# Pairing a minibinder with the strand of a cupin

A phenylalanine sits on an accessible strand of our target, a cupin domain-containing protein from Pseudomonadota, offering its backbone for hydrogen bonds and its ring for packing. The starting design, a 94-residue minibinder, laid its own first strand alongside and rested its second and third helices against the target. All structures and outcomes here are computed predictions that have not been checked by experiment.

Target sequence: MVTFPPNGYTPAHRHPGSVNAVVLEGTVRSQMEGGPPTAYTVGQTWFEAPRALHMFAENPDPVHPAKLLATFVADTNCGPLMLPPDEN

Starting binder: MSEEEIKEKIAKKEQELGEPELSKNNLKSGNFKIILFLIDAYSESELEITFENGKAKVEVEGEDEKELLRIFDEKYPDRFLEQYKILLELKKKQ

Each mutant was built on and compared with the best design so far, called the current lead.

## 1. F32Y/E52N

F32Y/E52N was predicted to be harmless but no help, so the starting design stayed. Binder position 32 hydrogen-bonded to target Thr76 through its backbone, which tyrosine did just as phenylalanine had. Position 52 only grazed that threonine in either form.

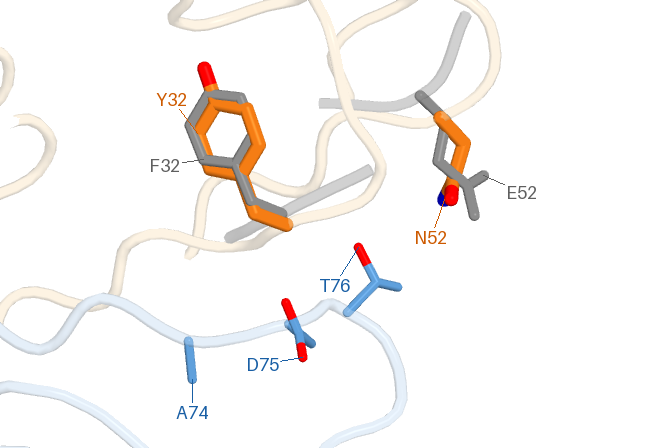
F32Y/E52N near target Ala74, Asp75 and Thr76, with old side chains in gray, new ones in orange and target residues in blue. The close-ups each come from a single predicted structure, whose polar contacts are dashed; a bond that most other predictions lack is treated as absent in the text.

## 2. A41G/L90D

A41G/L90D was predicted to strengthen binding, and this mutant became the current lead. In a binder loop, Ala41 had rested on target Pro5 and Pro65. Gly41 instead formed a backbone hydrogen bond with target Ala66, perhaps thanks to glycine's flexibility, while its neighbor Tyr42 settled against target Pro6 and Pro65.

On the binder's third helix, Leu90 had made no lasting contact, whereas Asp90 met target Pro50 and formed a salt bridge with Arg51 next to it. Either mutation, or both, could explain the gain.

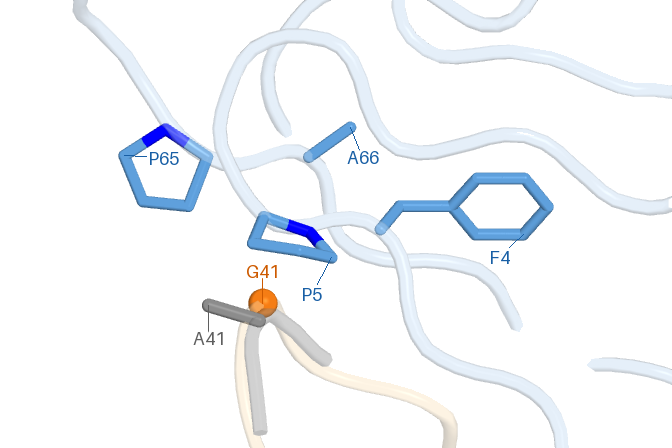
A41G with target Phe4, Pro5, Pro65 and Ala66.

## 3. Y42Q/K91H

The prediction for Y42Q/K91H was weaker binding. Binder Tyr42 had covered target Pro5, Pro6 and Pro65, the sort of ring surfaces that suit an aromatic side chain. Glutamine gave up those contacts, and the neighboring bond to target Ala66 vanished. Binder His91 hydrogen-bonded to target Asp75 but lacked lysine's salt bridge, so both mutations may have contributed.

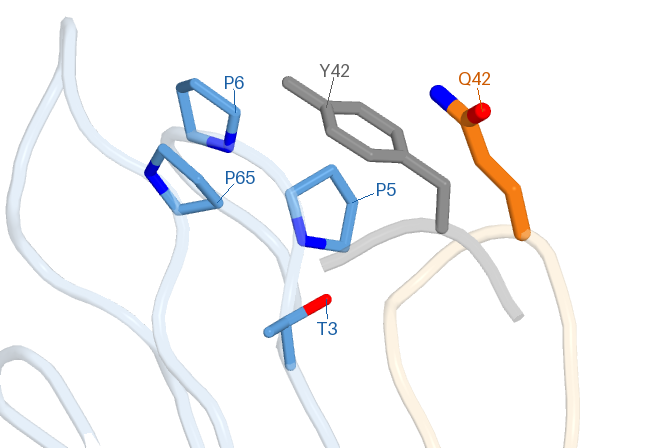
Y42Q beside target Thr3, Pro5, Pro6 and Pro65.

## 4. I71Y

I71Y, on the binder's second helix, was predicted to be harmful. Tyrosine kept isoleucine's contact with target Leu69 and also reached Leu24. Elsewhere, however, binder Gln83 lost its bond to the backbone of target Ser18, and binder Asp90 lost its salt bridge. The larger ring may have nudged the third helix out of place.

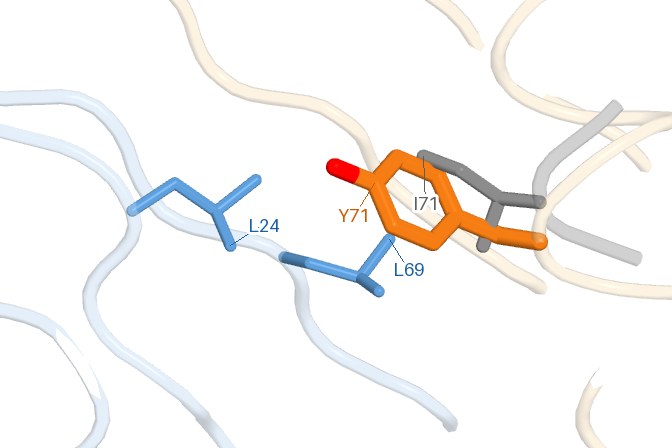
I71Y with target Leu24 and Leu69.

## 5. I35Q/Q83K

I35Q/Q83K was predicted to weaken binding sharply. On the binder's first strand, Gln35 retained the backbone pairing with target Phe72 and still touched Phe72 and Leu81, though a polar amide suits those greasy residues poorly. Binder Gln83 had hydrogen-bonded to target Ser18 and Thr71 and leaned on Val73, all of which lysine abandoned. The contacts point to position 83, but the two mutations were not separated.

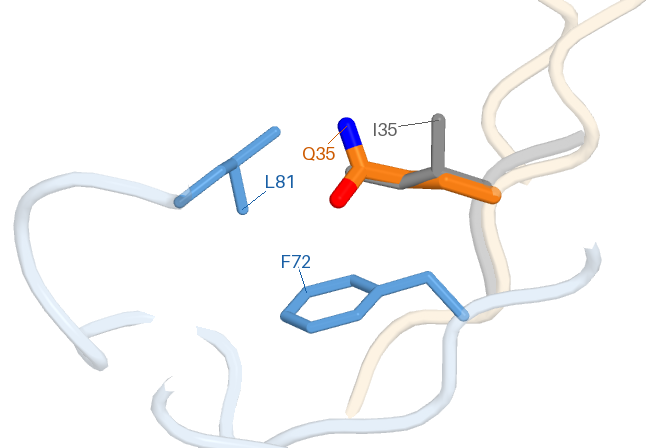
I35Q next to target Phe72 and Leu81.

## 6. S43E/Q83A

S43E/Q83A was predicted to be harmful. Binder loop position 43 hardly met target Thr3 before or after. Binder Ala83 still touched target Val73 and bonded to Ser18 through its own backbone, but glutamine's bonds to the target backbone were gone, which seems the likelier cause.

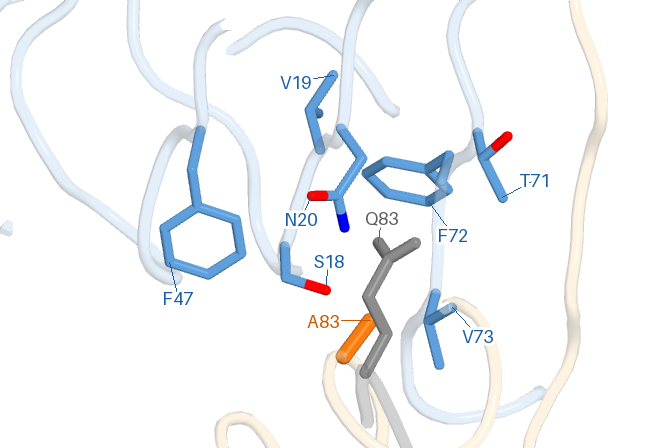
Q83A among target Ser18, Asn20, Phe47, Thr71 and Val73.

## 7. F51Y

F51Y left predicted binding about the same and was not kept. Either ring, on the binder's second strand, merely brushed target Thr76. Some packing against target Leu69 and Asp75 dropped away elsewhere at no apparent cost.

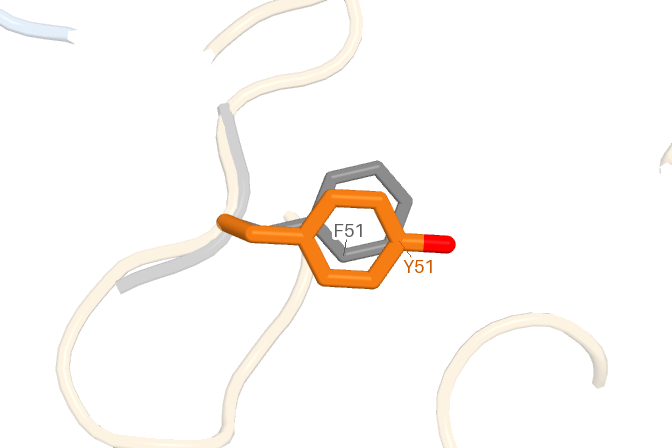
F51Y, with no target residue near enough to draw.

## 8. Q83F

With Q83F, binding was predicted to weaken. The ring lay against target Asn20, Thr71 and Val73 but could not reproduce glutamine's hydrogen bonds to Ser18 and Thr71. Hydrophobic bulk appears to be a poor substitute for an amide in this partly polar spot.

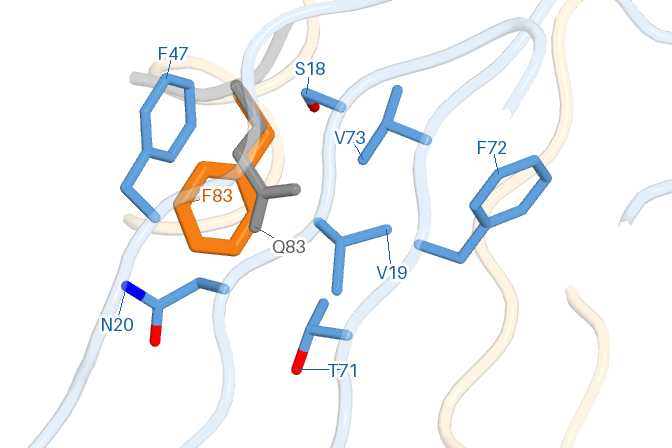
Q83F with target Ser18, Asn20, Thr71 and Val73.

## 9. F32H/K91M

F32H/K91M was predicted to do harm. Binder His32 preserved the backbone bond to target Thr76. Binder Met91 found target Pro50, Val73 and Ala74 but surrendered the salt bridge to Asp75. Both replacements of Lys91 thus lost that charge pair and fared worse, although each came with a second mutation.

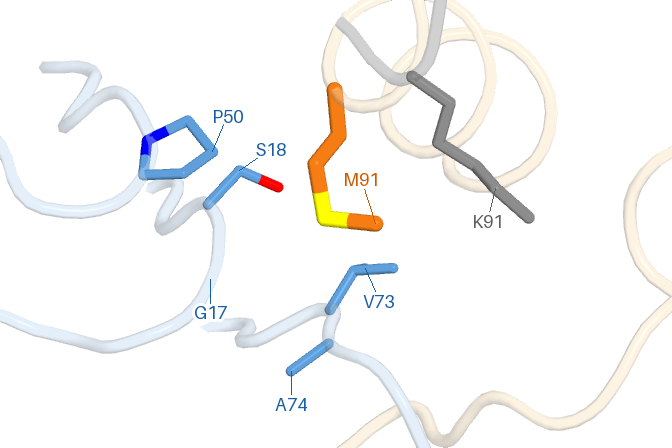
K91M near target Ser18, Pro50, Val73 and Ala74, with the old binder laid onto the new pose.

## 10. I6L

I6L was predicted to be helpful, and it joined A41G/L90D in the current lead. Neither side chain, on the binder's first helix, kept contact with the target. Yet binder Phe37 now touched target Phe72, and binder Gln83 gained packing and a hydrogen bond with target Asn20. A shift within the binder's fold may have seated the interface better.

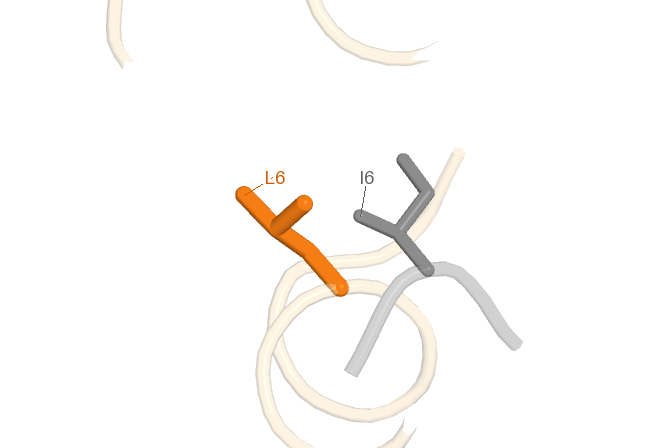
I6L, with no target residue close enough to show.

## 11. L38M/F80M

Weaker binding was predicted for L38M/F80M. On the binder's first strand, Met38 kept its contact with target Lys67 and added Leu24. On its third helix, Met80 lost the hold that phenylalanine had on target Thr71, and nearby Gln83 lost its bond to target Asn20. Flexible methionines may have braced the interface less well, though neither can be blamed alone.

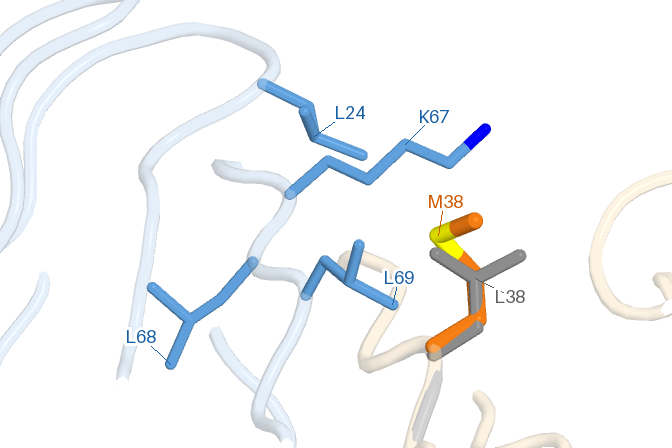
L38M with target Leu24, Lys67, Leu68 and Leu69.

## 12. F32K

F32K was predicted to be very harmful. Lysine kept the backbone bond to target Thr76 and even added a salt bridge to Asp75. At the other end of the binder's strand, however, Gly41 lost its bond with target Phe4, and Tyr42 left target Pro6. Since tyrosine was tolerated here and the histidine mutant fared worse, a large hydrophobic ring may help support the binder's fold.

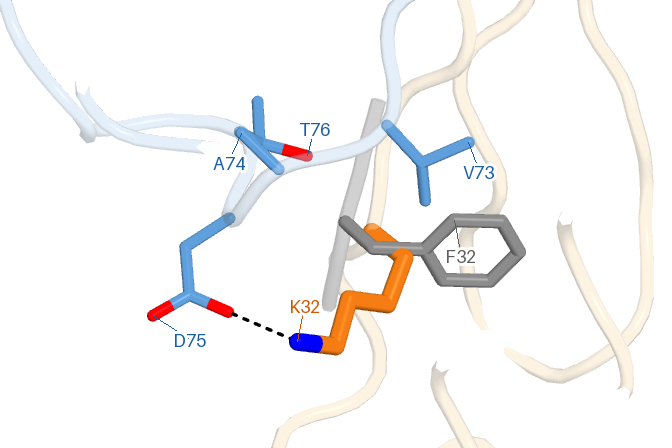
F32K beside target Val73, Ala74, Asp75 and Thr76.

## 13. E82K/Y84F

E82K/Y84F was predicted to weaken binding greatly. On the binder's third helix, position 82 had no stable target contact, and position 84 only skimmed target Val73 with either ring. Binder Gln83 lost hold of target Asn20, but the mutated residues' own contacts do not explain the drop.

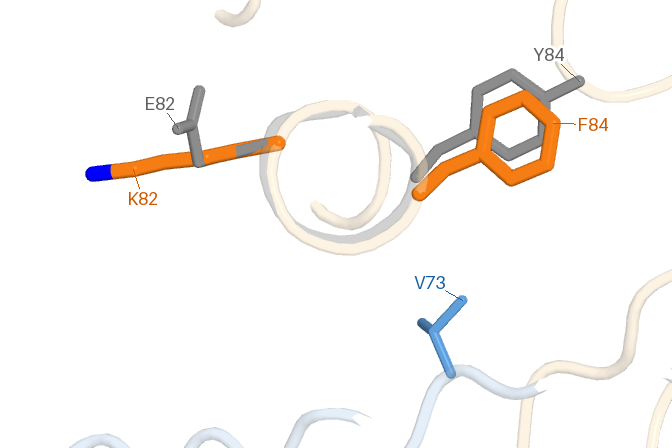
E82K/Y84F with target Val73.

## 14. K33Y/Y42L

K33Y/Y42L was predicted to be severely harmful, and the mutant could not be placed reliably on the target. Binder Lys33 had hydrogen-bonded to the backbone at target Ala74 and Thr76 and lain against Thr76 and Cys78, while binder Tyr42 had covered the target's prolines. Disturbing both ends of the paired strand may have been too much, but the new contacts are unknown.

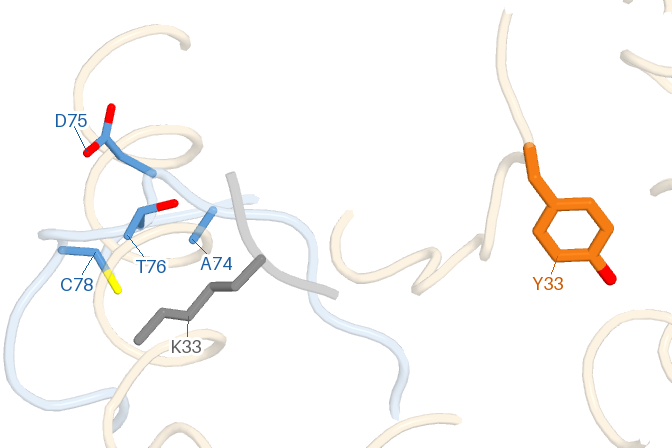
K33Y near target Ala74, Asp75, Thr76 and Cys78, with the mutant laid onto the earlier design's pose.

## 15. R79N

R79N was predicted to weaken binding substantially. Binder Arg79 had hydrogen-bonded to target Thr71 in the starting design, but it had no persistent target contact in the current lead, and asparagine made none. Its helix neighbors suffered: Phe80 left target Thr71, and Gln83 lost its bond to the backbone of target Ser18. Asparagine favors helices less than arginine does, which may have unsettled this stretch.

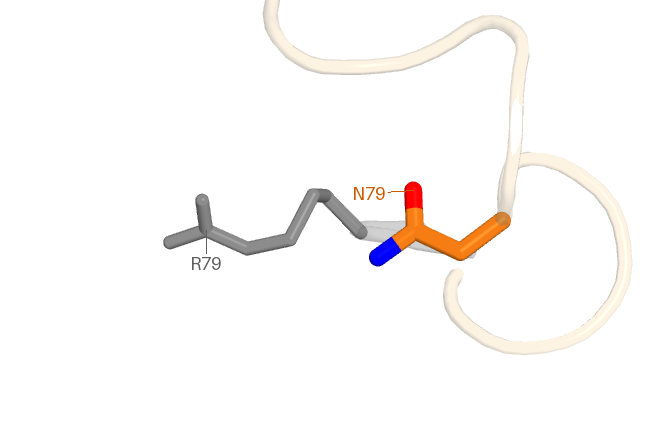
R79N, with the old binder laid onto the new pose and no target residue near enough to draw.

## 16. Q83A

On its own, Q83A was predicted to be highly harmful. Alanine kept only the contact with target Val73, losing the hydrogen bonds to Ser18, Asn20 and Thr71. Together with the lysine and phenylalanine mutants, this suggests that the site rewards glutamine's reach and its ability to both donate and accept hydrogen bonds.

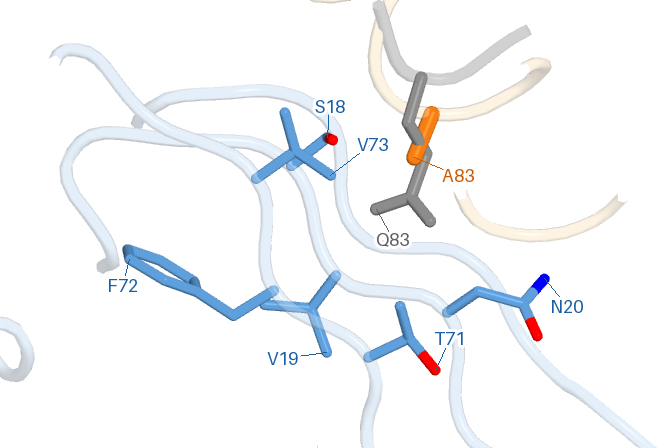
Q83A with target Ser18, Asn20, Thr71 and Val73.

## 17. E82K

E82K alone was predicted to be harmless, and the current lead stood. Neither side chain engaged the target, and the loss of binder Gly41's bond to target Phe4 carried no evident penalty. The large drop in mutant 13 therefore probably came from Y84F, alone or in combination, perhaps because the tyrosine hydroxyl matters within the binder.

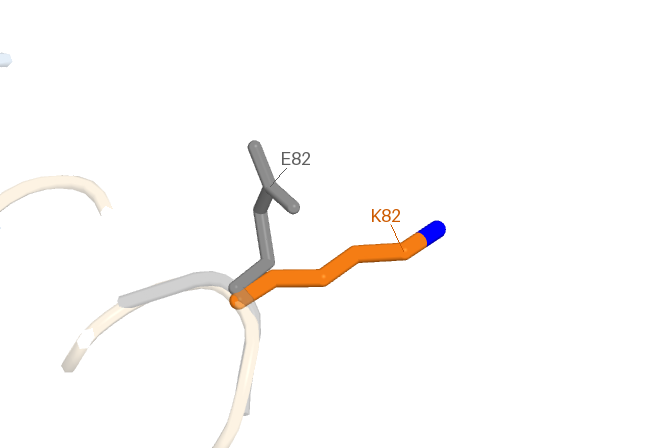
E82K, with no target residue within drawing range.

## What the predictions favor

The best design was mutant 10, carrying I6L/A41G/L90D. It was predicted to bind far better than the starting design, with a confidently modelled interface.

Final binder: MSEEELKEKIAKKEQELGEPELSKNNLKSGNFKIILFLIDGYSESELEITFENGKAKVEVEGEDEKELLRIFDEKYPDRFLEQYKILLEDKKKQ

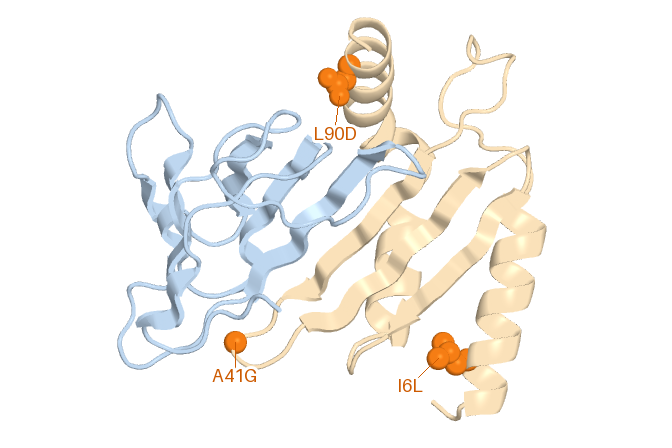
The final complex, with the target in pale blue, the binder in pale orange and the side chains changed by I6L/A41G/L90D as orange spheres.

The predictions favor a binder strand whose positions 33, 35, 37 and 39 pair with the backbone of target Ala74, Phe72, Ala70 and Leu68, with hydrophobic side chains covering target Phe4, Phe72 and Leu81. In the binder loop that follows, they suggest glycine at 41 and an aromatic ring at 42 against the target's prolines.

On the binder's third helix, the clearest preference is for glutamine at 83, bonding to target Ser18, Asn20 and Thr71. Double mutants also suggest phenylalanine at 80, an acid at 90 facing target Arg51, and lysine at 91 facing target Asp75.

Binder side chains with little direct contact matter too: the predictions favor leucine at 6, phenylalanine or tyrosine at 32, arginine at 79 and probably tyrosine at 84. They disfavor a bulky tyrosine at 71, replacing the amide at 83, and gaining a local contact at the expense of established ones elsewhere.